Mutating a minibinder against phage minor tail protein U

The target was phage minor tail protein U from Pseudovibrio, or possibly one domain of it.

Target sequence: MMEFAVALQDWLYRTLTTPVIEGVRGVHDHKRKDGSDYPLIEMGEVSDVPDDAHGALGGEHVITLHIWSRSPGQTELKTIMAEIYQRLHDVGVDINGPSTCFSLVEHTQSLEDPDGVTRHGVMAVQFTIRKLES

Starting binder: RRFTRRVARRFVRRLFKFARFNVAKGISPEDAVASIEFLRRNTLRRYGLDSPSADSADSRAGRRRAEAALDEALERLRRLR

Folding the sequences together gives this model.
């Protein structure tokens, strides 16, 4: 299960940074800090979806993306999320080795943080992996 | 959410595109077919078509369309080398 976590995060980082998403000031695998440049994308931890039906041959993994914007209104946030969606939804993923991997955006949500000035996008990216037998 | 004929056509195209991606990557056609079946299950779950409690006429029609789409994708894949 965890053997794919680094490969998925590496693929996701490369996909989000190459080419650069217009306007995005950073893509990080850690929590935003004081003085962060907005807008930014934060890649969350890899979560495994419990599913005994998949057995040892593969499974589903979810990475949650957080998009943070301080532009007035939702336009900047939703424009960035649309670009992320285009890159990640319904695509094959090459994570090397004898496996198949499929990426899709399972859930999106747009929120306003309690501070009243920060827009917060959430995108759950699901990876379905099948490990191949030789 | 409904598994319409339009959704079924897009589903077939998606499965075939994924299979071609995997074959181009060097995965055997047999393994590419197995990976499509994996995706069928995920799609059925997303449309609520994998639950016994979803036993309405609309749900049964949706399951039949999803199964037909998978069969069509598998048939196309068997022609891929």
């Amino acid at each position: 299960m965890m053997e794919f976590a680094v490969a998925l995060q590496d693929w996701l980082y490369r996909t989000l940074t190459t080419p650069v998403i217009e306007g995005v000031r950073g893509v990080h695998d850690h929590k935003r800090k004081d003085g962060s440049d907005y807008p930014l994308i934060e890649m969350g931890e890899v979560s495994d979806v419990p599913d005994d039906a998949h057995g040892a041959l593969g499974g589903e993994h979810v990475i949650t993306l957080h998009i943070w914007s301080r532009s007035p209104g939702q336009t900047e946030l939703k424009t960035i999320m649309a670009e992320i969606y285009q890159r990640l939804h319904d695509v094959g993923v090459d994570i090397n080795g004898p496996s198949t991997c499929f990426s899709l955006v399972e859930h999106t949500q747009s929120l306003e943080d309690p501070d009243g000035v920060t827009r917060h996008g959430v995108m759950a990216v699901q990876f379905t992996i099948r490990k191949l037998e030789s | 959410r409904r598994f319409t004929r339009r959704v079924a056509r897009r589903f077939v195209r998606r499965l075939f595109k994924f299979a071609r991606f995997n074959v181009a990557k060097g995965i055997s056609p047999e393994d590419a077919v197995a990976s499509i079946e994996f995706l069928r299950r995920n799609t059925l779950r997303r449309y609520g078509l994998d639950s016994p409690s979803a036993d309405s006429a609309d749900s049964r029609a949706g399951r039949r369309r999803a199964e037909a789409a998978l069969d069509e994708a598998l048939e196309r894949l068997r022609r891929l080398r």

All structures and binding changes here were computed predictions, not lab measurements.

The first variant, N22H, changed a residue in the binder's first helix that rested against target T100. Its predicted binding was inferior to that of the starting design, which remained the current lead. No reliable bound pose emerged, perhaps because the histidine ring was too bulky for the space.

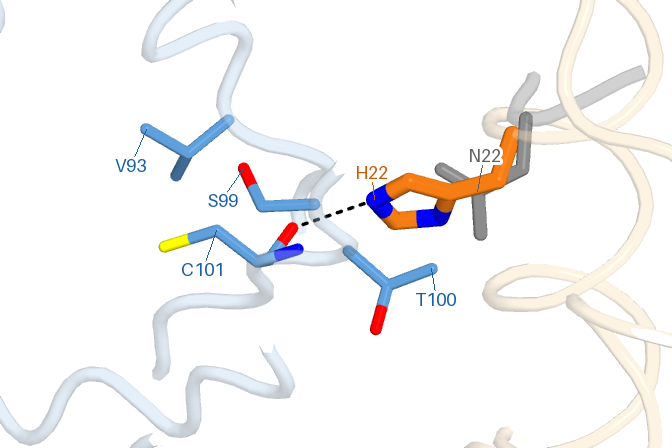
N22H near target T100 and C101, with the old side chain gray, the new one orange and target residues blue. Each close-up shows one of several predicted models, with close polar atoms joined by dashes; the text counts only contacts that most of the models share.

F18R/I27M/D31E altered F18, which lay against target G92, C101 and F102; I27, a loop residue touching target T100 and L132; and D31, which also met L132. The modelled hold was far looser, with no dependable pose. Putting a charge on a largely nonpolar patch was a plausible cause, but the mutations' effects could not be separated.

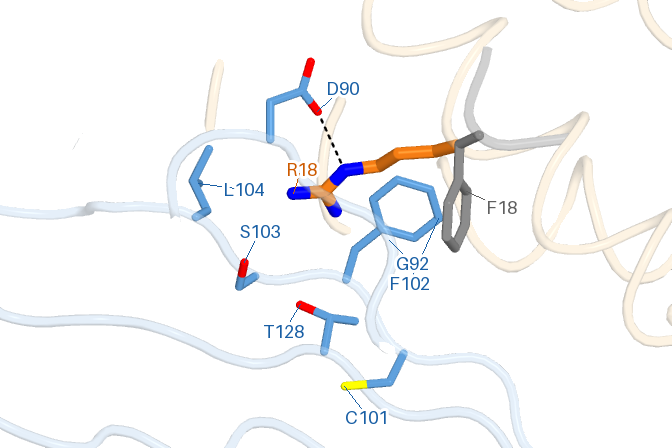
F18R beside target G92, C101 and F102.

K25L replaced a first-helix lysine that formed a salt bridge with target D94 and a hydrogen bond to the backbone of target S99. It was predicted to weaken binding greatly. The binder could not be placed with confidence, probably because leucine can make neither polar interaction.

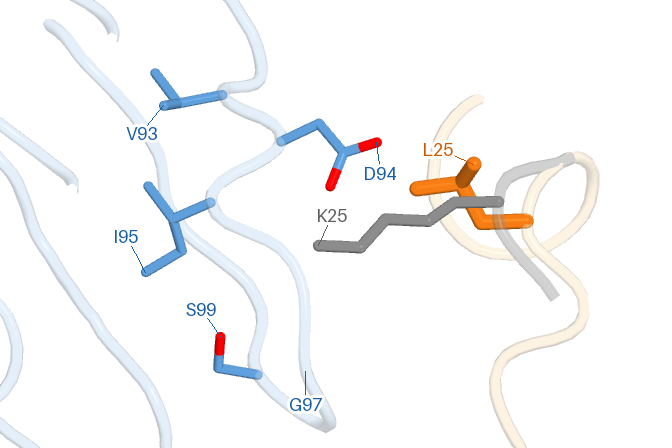
K25L laid onto the earlier design's pose, near target D94 and S99.

A34G removed a methyl group from the second helix, where alanine leaned on target R130. Predicted binding was about the same, and the mutation was not kept. Glycine only grazed R130, while the backbone of binder D31 gained a hydrogen bond to it, possibly an even trade.

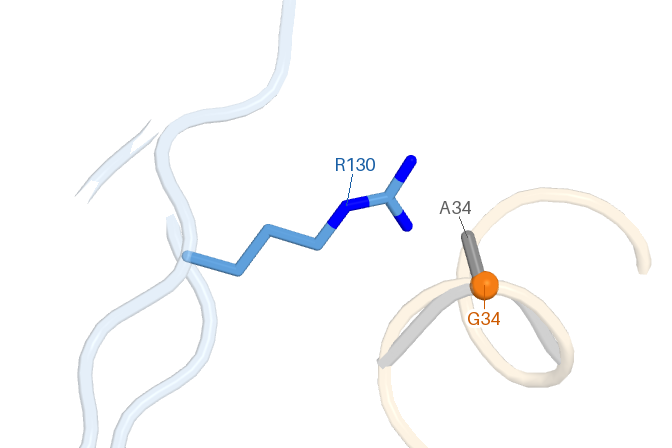
A34G next to target R130.

K25R returned to the lysine that engaged target D94 and S99. The computed hold was firmer, and this variant became the current lead. Arginine kept both interactions, and binder R46 gained a salt bridge with target E106. Arginine's broad, charged tip may be better at serving a carboxylate and a backbone carbonyl together.

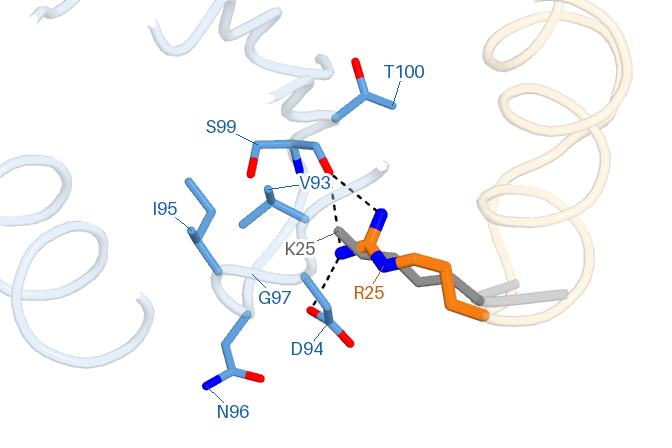
K25R with target D94 and S99.

R41Y changed a second-helix arginine that only brushed target H54. It left predicted binding essentially as it was and was set aside. Both the tyrosine and binder F38 settled against H54, but these ring contacts apparently added little.

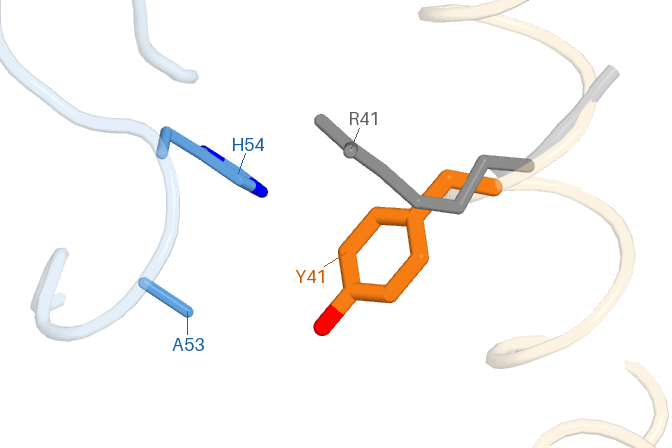
R41Y beside target A53 and H54.

R25T exchanged the arginine bonded to target D94 and S99 for threonine. Set against the current lead, its modelled binding was far inferior, and no trustworthy pose was found. Since polar threonine failed as leucine had, the position seemed to need length and positive charge.

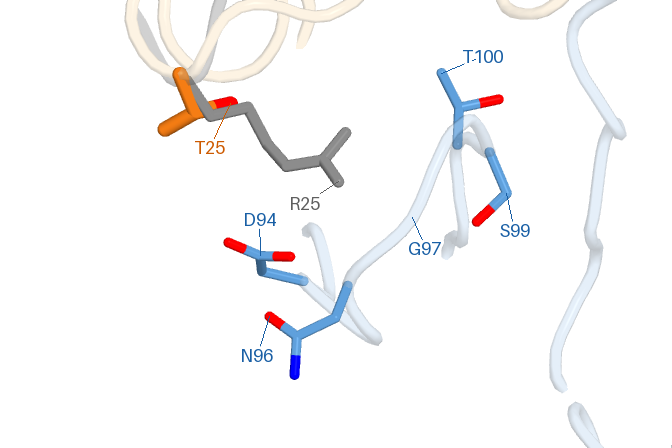
R25T laid onto the earlier design's pose, near target D94 and S99.

S35Y/L39W/N42Q enlarged three second-helix residues: S35 and N42 hydrogen bonded to target T100 and T128 respectively, and L39 touched target F102. The predicted grip was much looser, with no clear docking position. The larger side chains may have crowded the helix off the target's strands, though none could be blamed individually.

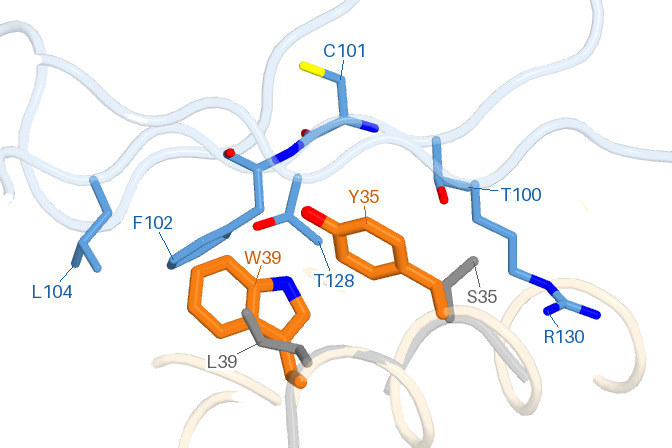
L39W and S35Y laid onto the earlier design's pose, near target T100, F102 and T128.

R46H replaced a second-helix arginine that contacted target L104 and paired with target E106. Computed binding hardly moved, and arginine stayed. Histidine made no lasting contact with the target, suggesting that those interactions were dispensable in this design.

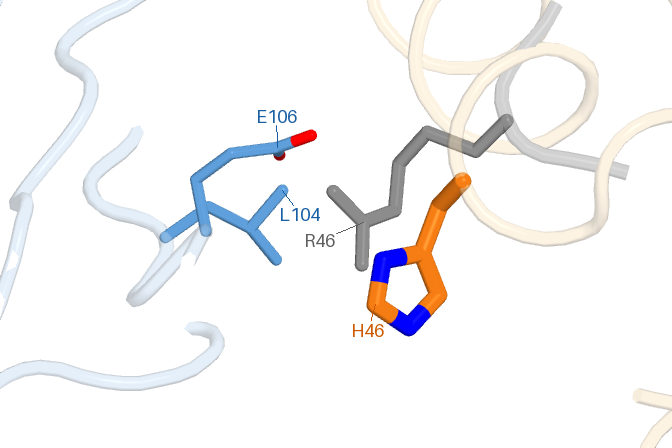
R46H with target L104 and E106.

R14W swapped out the first-helix arginine that formed a salt bridge with target D90. Its predicted binding fell far below that of the current lead. No convincing pose remained, likely because tryptophan removed the charge pairing and added a rigid ring.

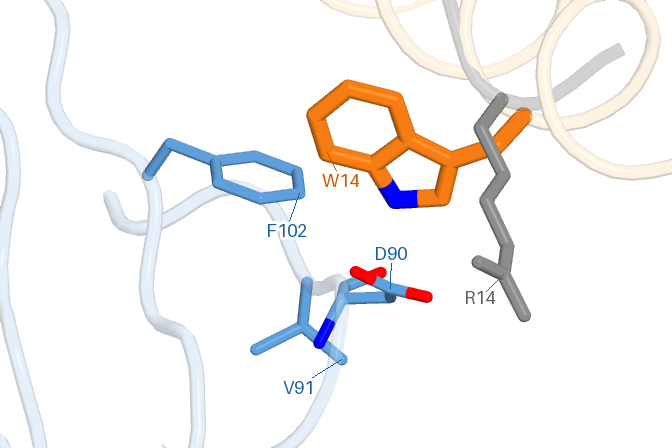
R14W laid onto the earlier design's pose, near target D90 and F102.

N42I put a nonpolar side chain in place of the asparagine hydrogen bonded to target T128. The modelled hold was firmer, making this the current lead, with K25R retained. Isoleucine lay against target E60. It may have covered the nonpolar stem of that side chain while costing less than asparagine to pull out of water.

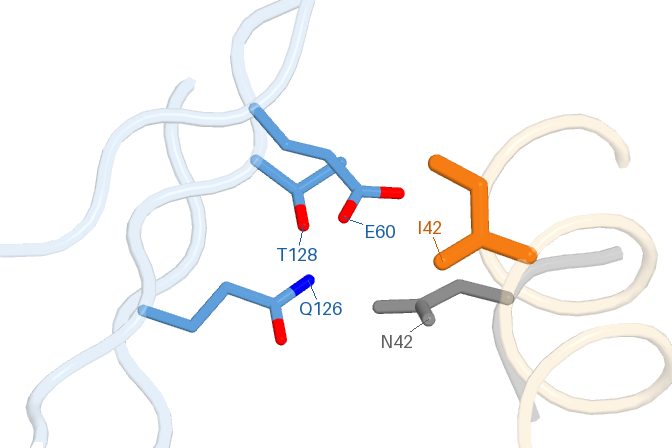
N42I among target E60, Q126 and T128.

A34G was then tried on this new background, where the alanine only skimmed target R130. It strengthened predicted binding greatly and joined the current lead. Glycine itself scarcely met R130, but binder S35 and the backbone of binder D31 both gained hydrogen bonds to it, and binder R46 paired with target E60. Losing the methyl may have let neighbors fit more closely, a benefit that appeared only with K25R and N42I in place.

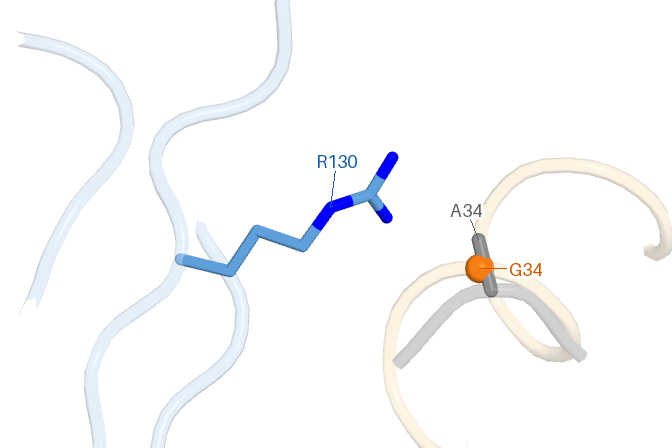
A34G beside target R130.

F18D/F21D/D31E made two first-helix phenylalanines acidic and lengthened D31. On the target, F18 had covered G92, C101 and F102, F21 had covered G92, V93 and D94, and D31 had met R130 and L132. Computed binding was far inferior, without a credible pose. Carboxylates would likely suit this mostly nonpolar patch and its acidic edge poorly, although no mutation was tested alone.

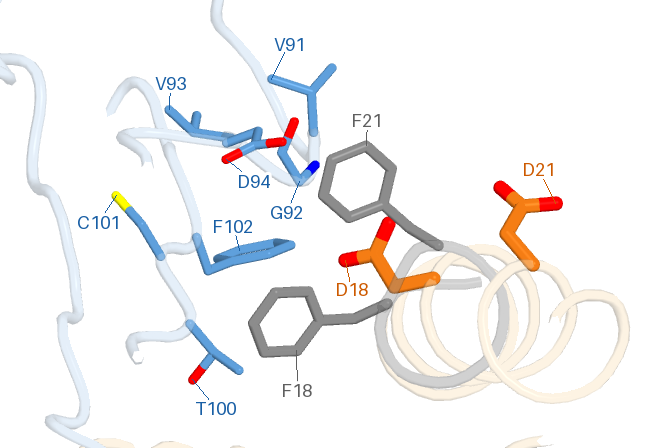
F18D and F21D laid onto the earlier design's pose, near target G92, V93 and F102.

F38L trimmed a second-helix residue that touched target H54, T128 and R130. The predicted hold was neither clearly firmer nor looser, so phenylalanine stayed. Leucine kept the T128 and R130 contacts, suggesting that a ring was not essential. Binder I27 gained contact with target T100 and binder D31 a salt bridge to R130, while binder S35 and R45 lost their bonds to target R130 and D51, respectively.

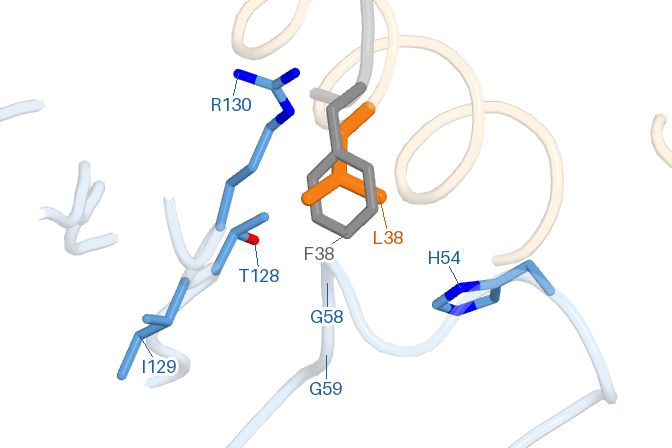
F38L near target H54, T128 and R130.

R1E reversed the charge of the binder's first residue, which had only glancing contact with target E106. It sharply weakened modelled binding. The glutamate found no stable partner, and binder R46 lost its bonds to target E60 and Q126, although binder I27 gained contact with target T100. Repulsion from the target's acidic residues was possible, but so faint a contact did not explain so large a drop.

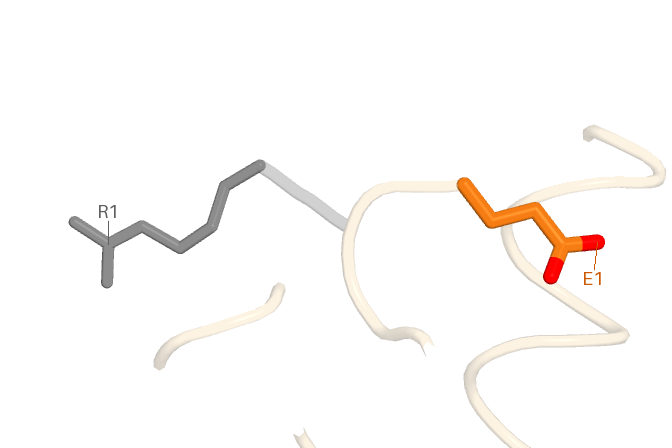
R1E with the old binder laid onto the new pose and no target residue close enough to draw.

I36L/S59A/E67R changed one residue in the second helix and two in the third, none in steady contact with the target. Predicted binding was superior, and all three entered the current lead. The new residues also stayed off the target, while binder I27 gained contact with target T100 and binder I42 lost contact with target H54. These shifts neither explained the gain nor singled out a mutation.

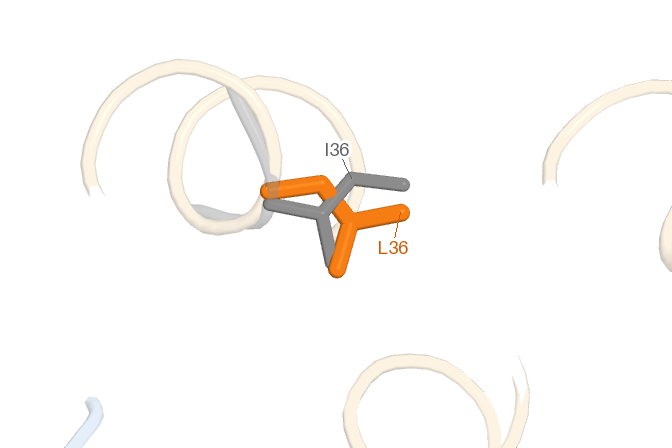
I36L, with no target residue close enough to draw.

I27M changed only the loop residue nestled against target T100 and L132. The computed hold was far looser, and the mutation was dropped. Methionine touched the same residues and binder F38 gained contact with target I129, but binder D31 and S35 lost their hydrogen bonds to target R130, and binder R46 its salt bridge to target E60. Branched isoleucine may position the second helix better than flexible methionine does.

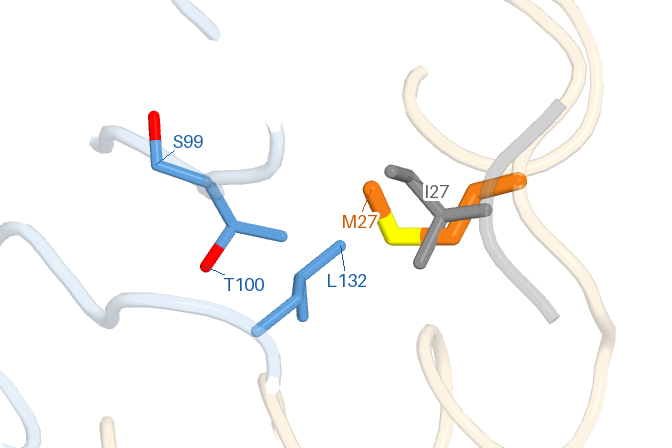
I27M beside target S99, T100 and L132.

The best design overall carried K25R/A34G/I36L/N42I/S59A/E67R. It had a confidently modelled interface and was predicted to bind far better than the starting design.

Final binder: RRFTRRVARRFVRRLFKFARFNVARGISPEDAVGSLEFLRRITLRRYGLDSPSADSADARAGRRRARAALDEALERLRRLR

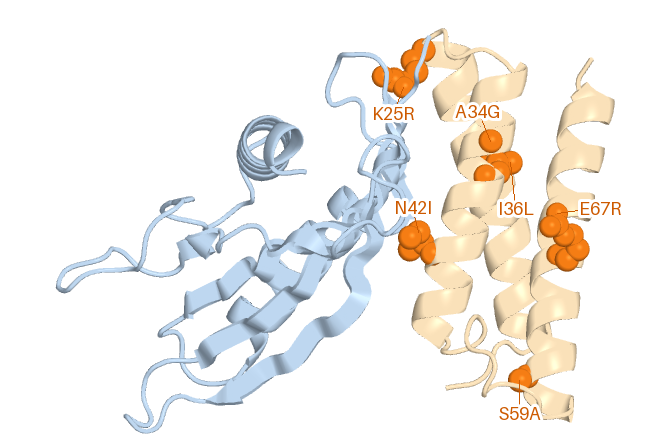
The whole final complex, with the target pale blue, the binder pale orange and side chains that differ from the start as orange spheres.

For this target, the predictions favor a first helix with a nonpolar center flanked by positive charges. Binder F18 and F21 cover target G92, V93, C101 and F102, while binder R14 and R25 pair with target D90 and D94. Position 25 did best with arginine, followed by lysine. Around target T100 and L132, the favored binder residues are compact N22 and branched I27.

On the second helix, the predictions favor nonpolar side chains at 38, 39 and 42 over target T128, with either phenylalanine or leucine at 38. Once R25 and I42 are present, they also favor glycine at 34, with binder D31 and S35 hydrogen bonding to target R130. Binder positions 41 and 46 each tolerated the one substitution tried. The changes to avoid, by these predictions, are losing the positive charge at 14 or 25, reversing it at 1, and placing histidine at 22 or methionine at 27. Charging the first helix's phenylalanine positions and adding bulk at 35 and 39 also look unfavorable, though that evidence comes only from combined mutations.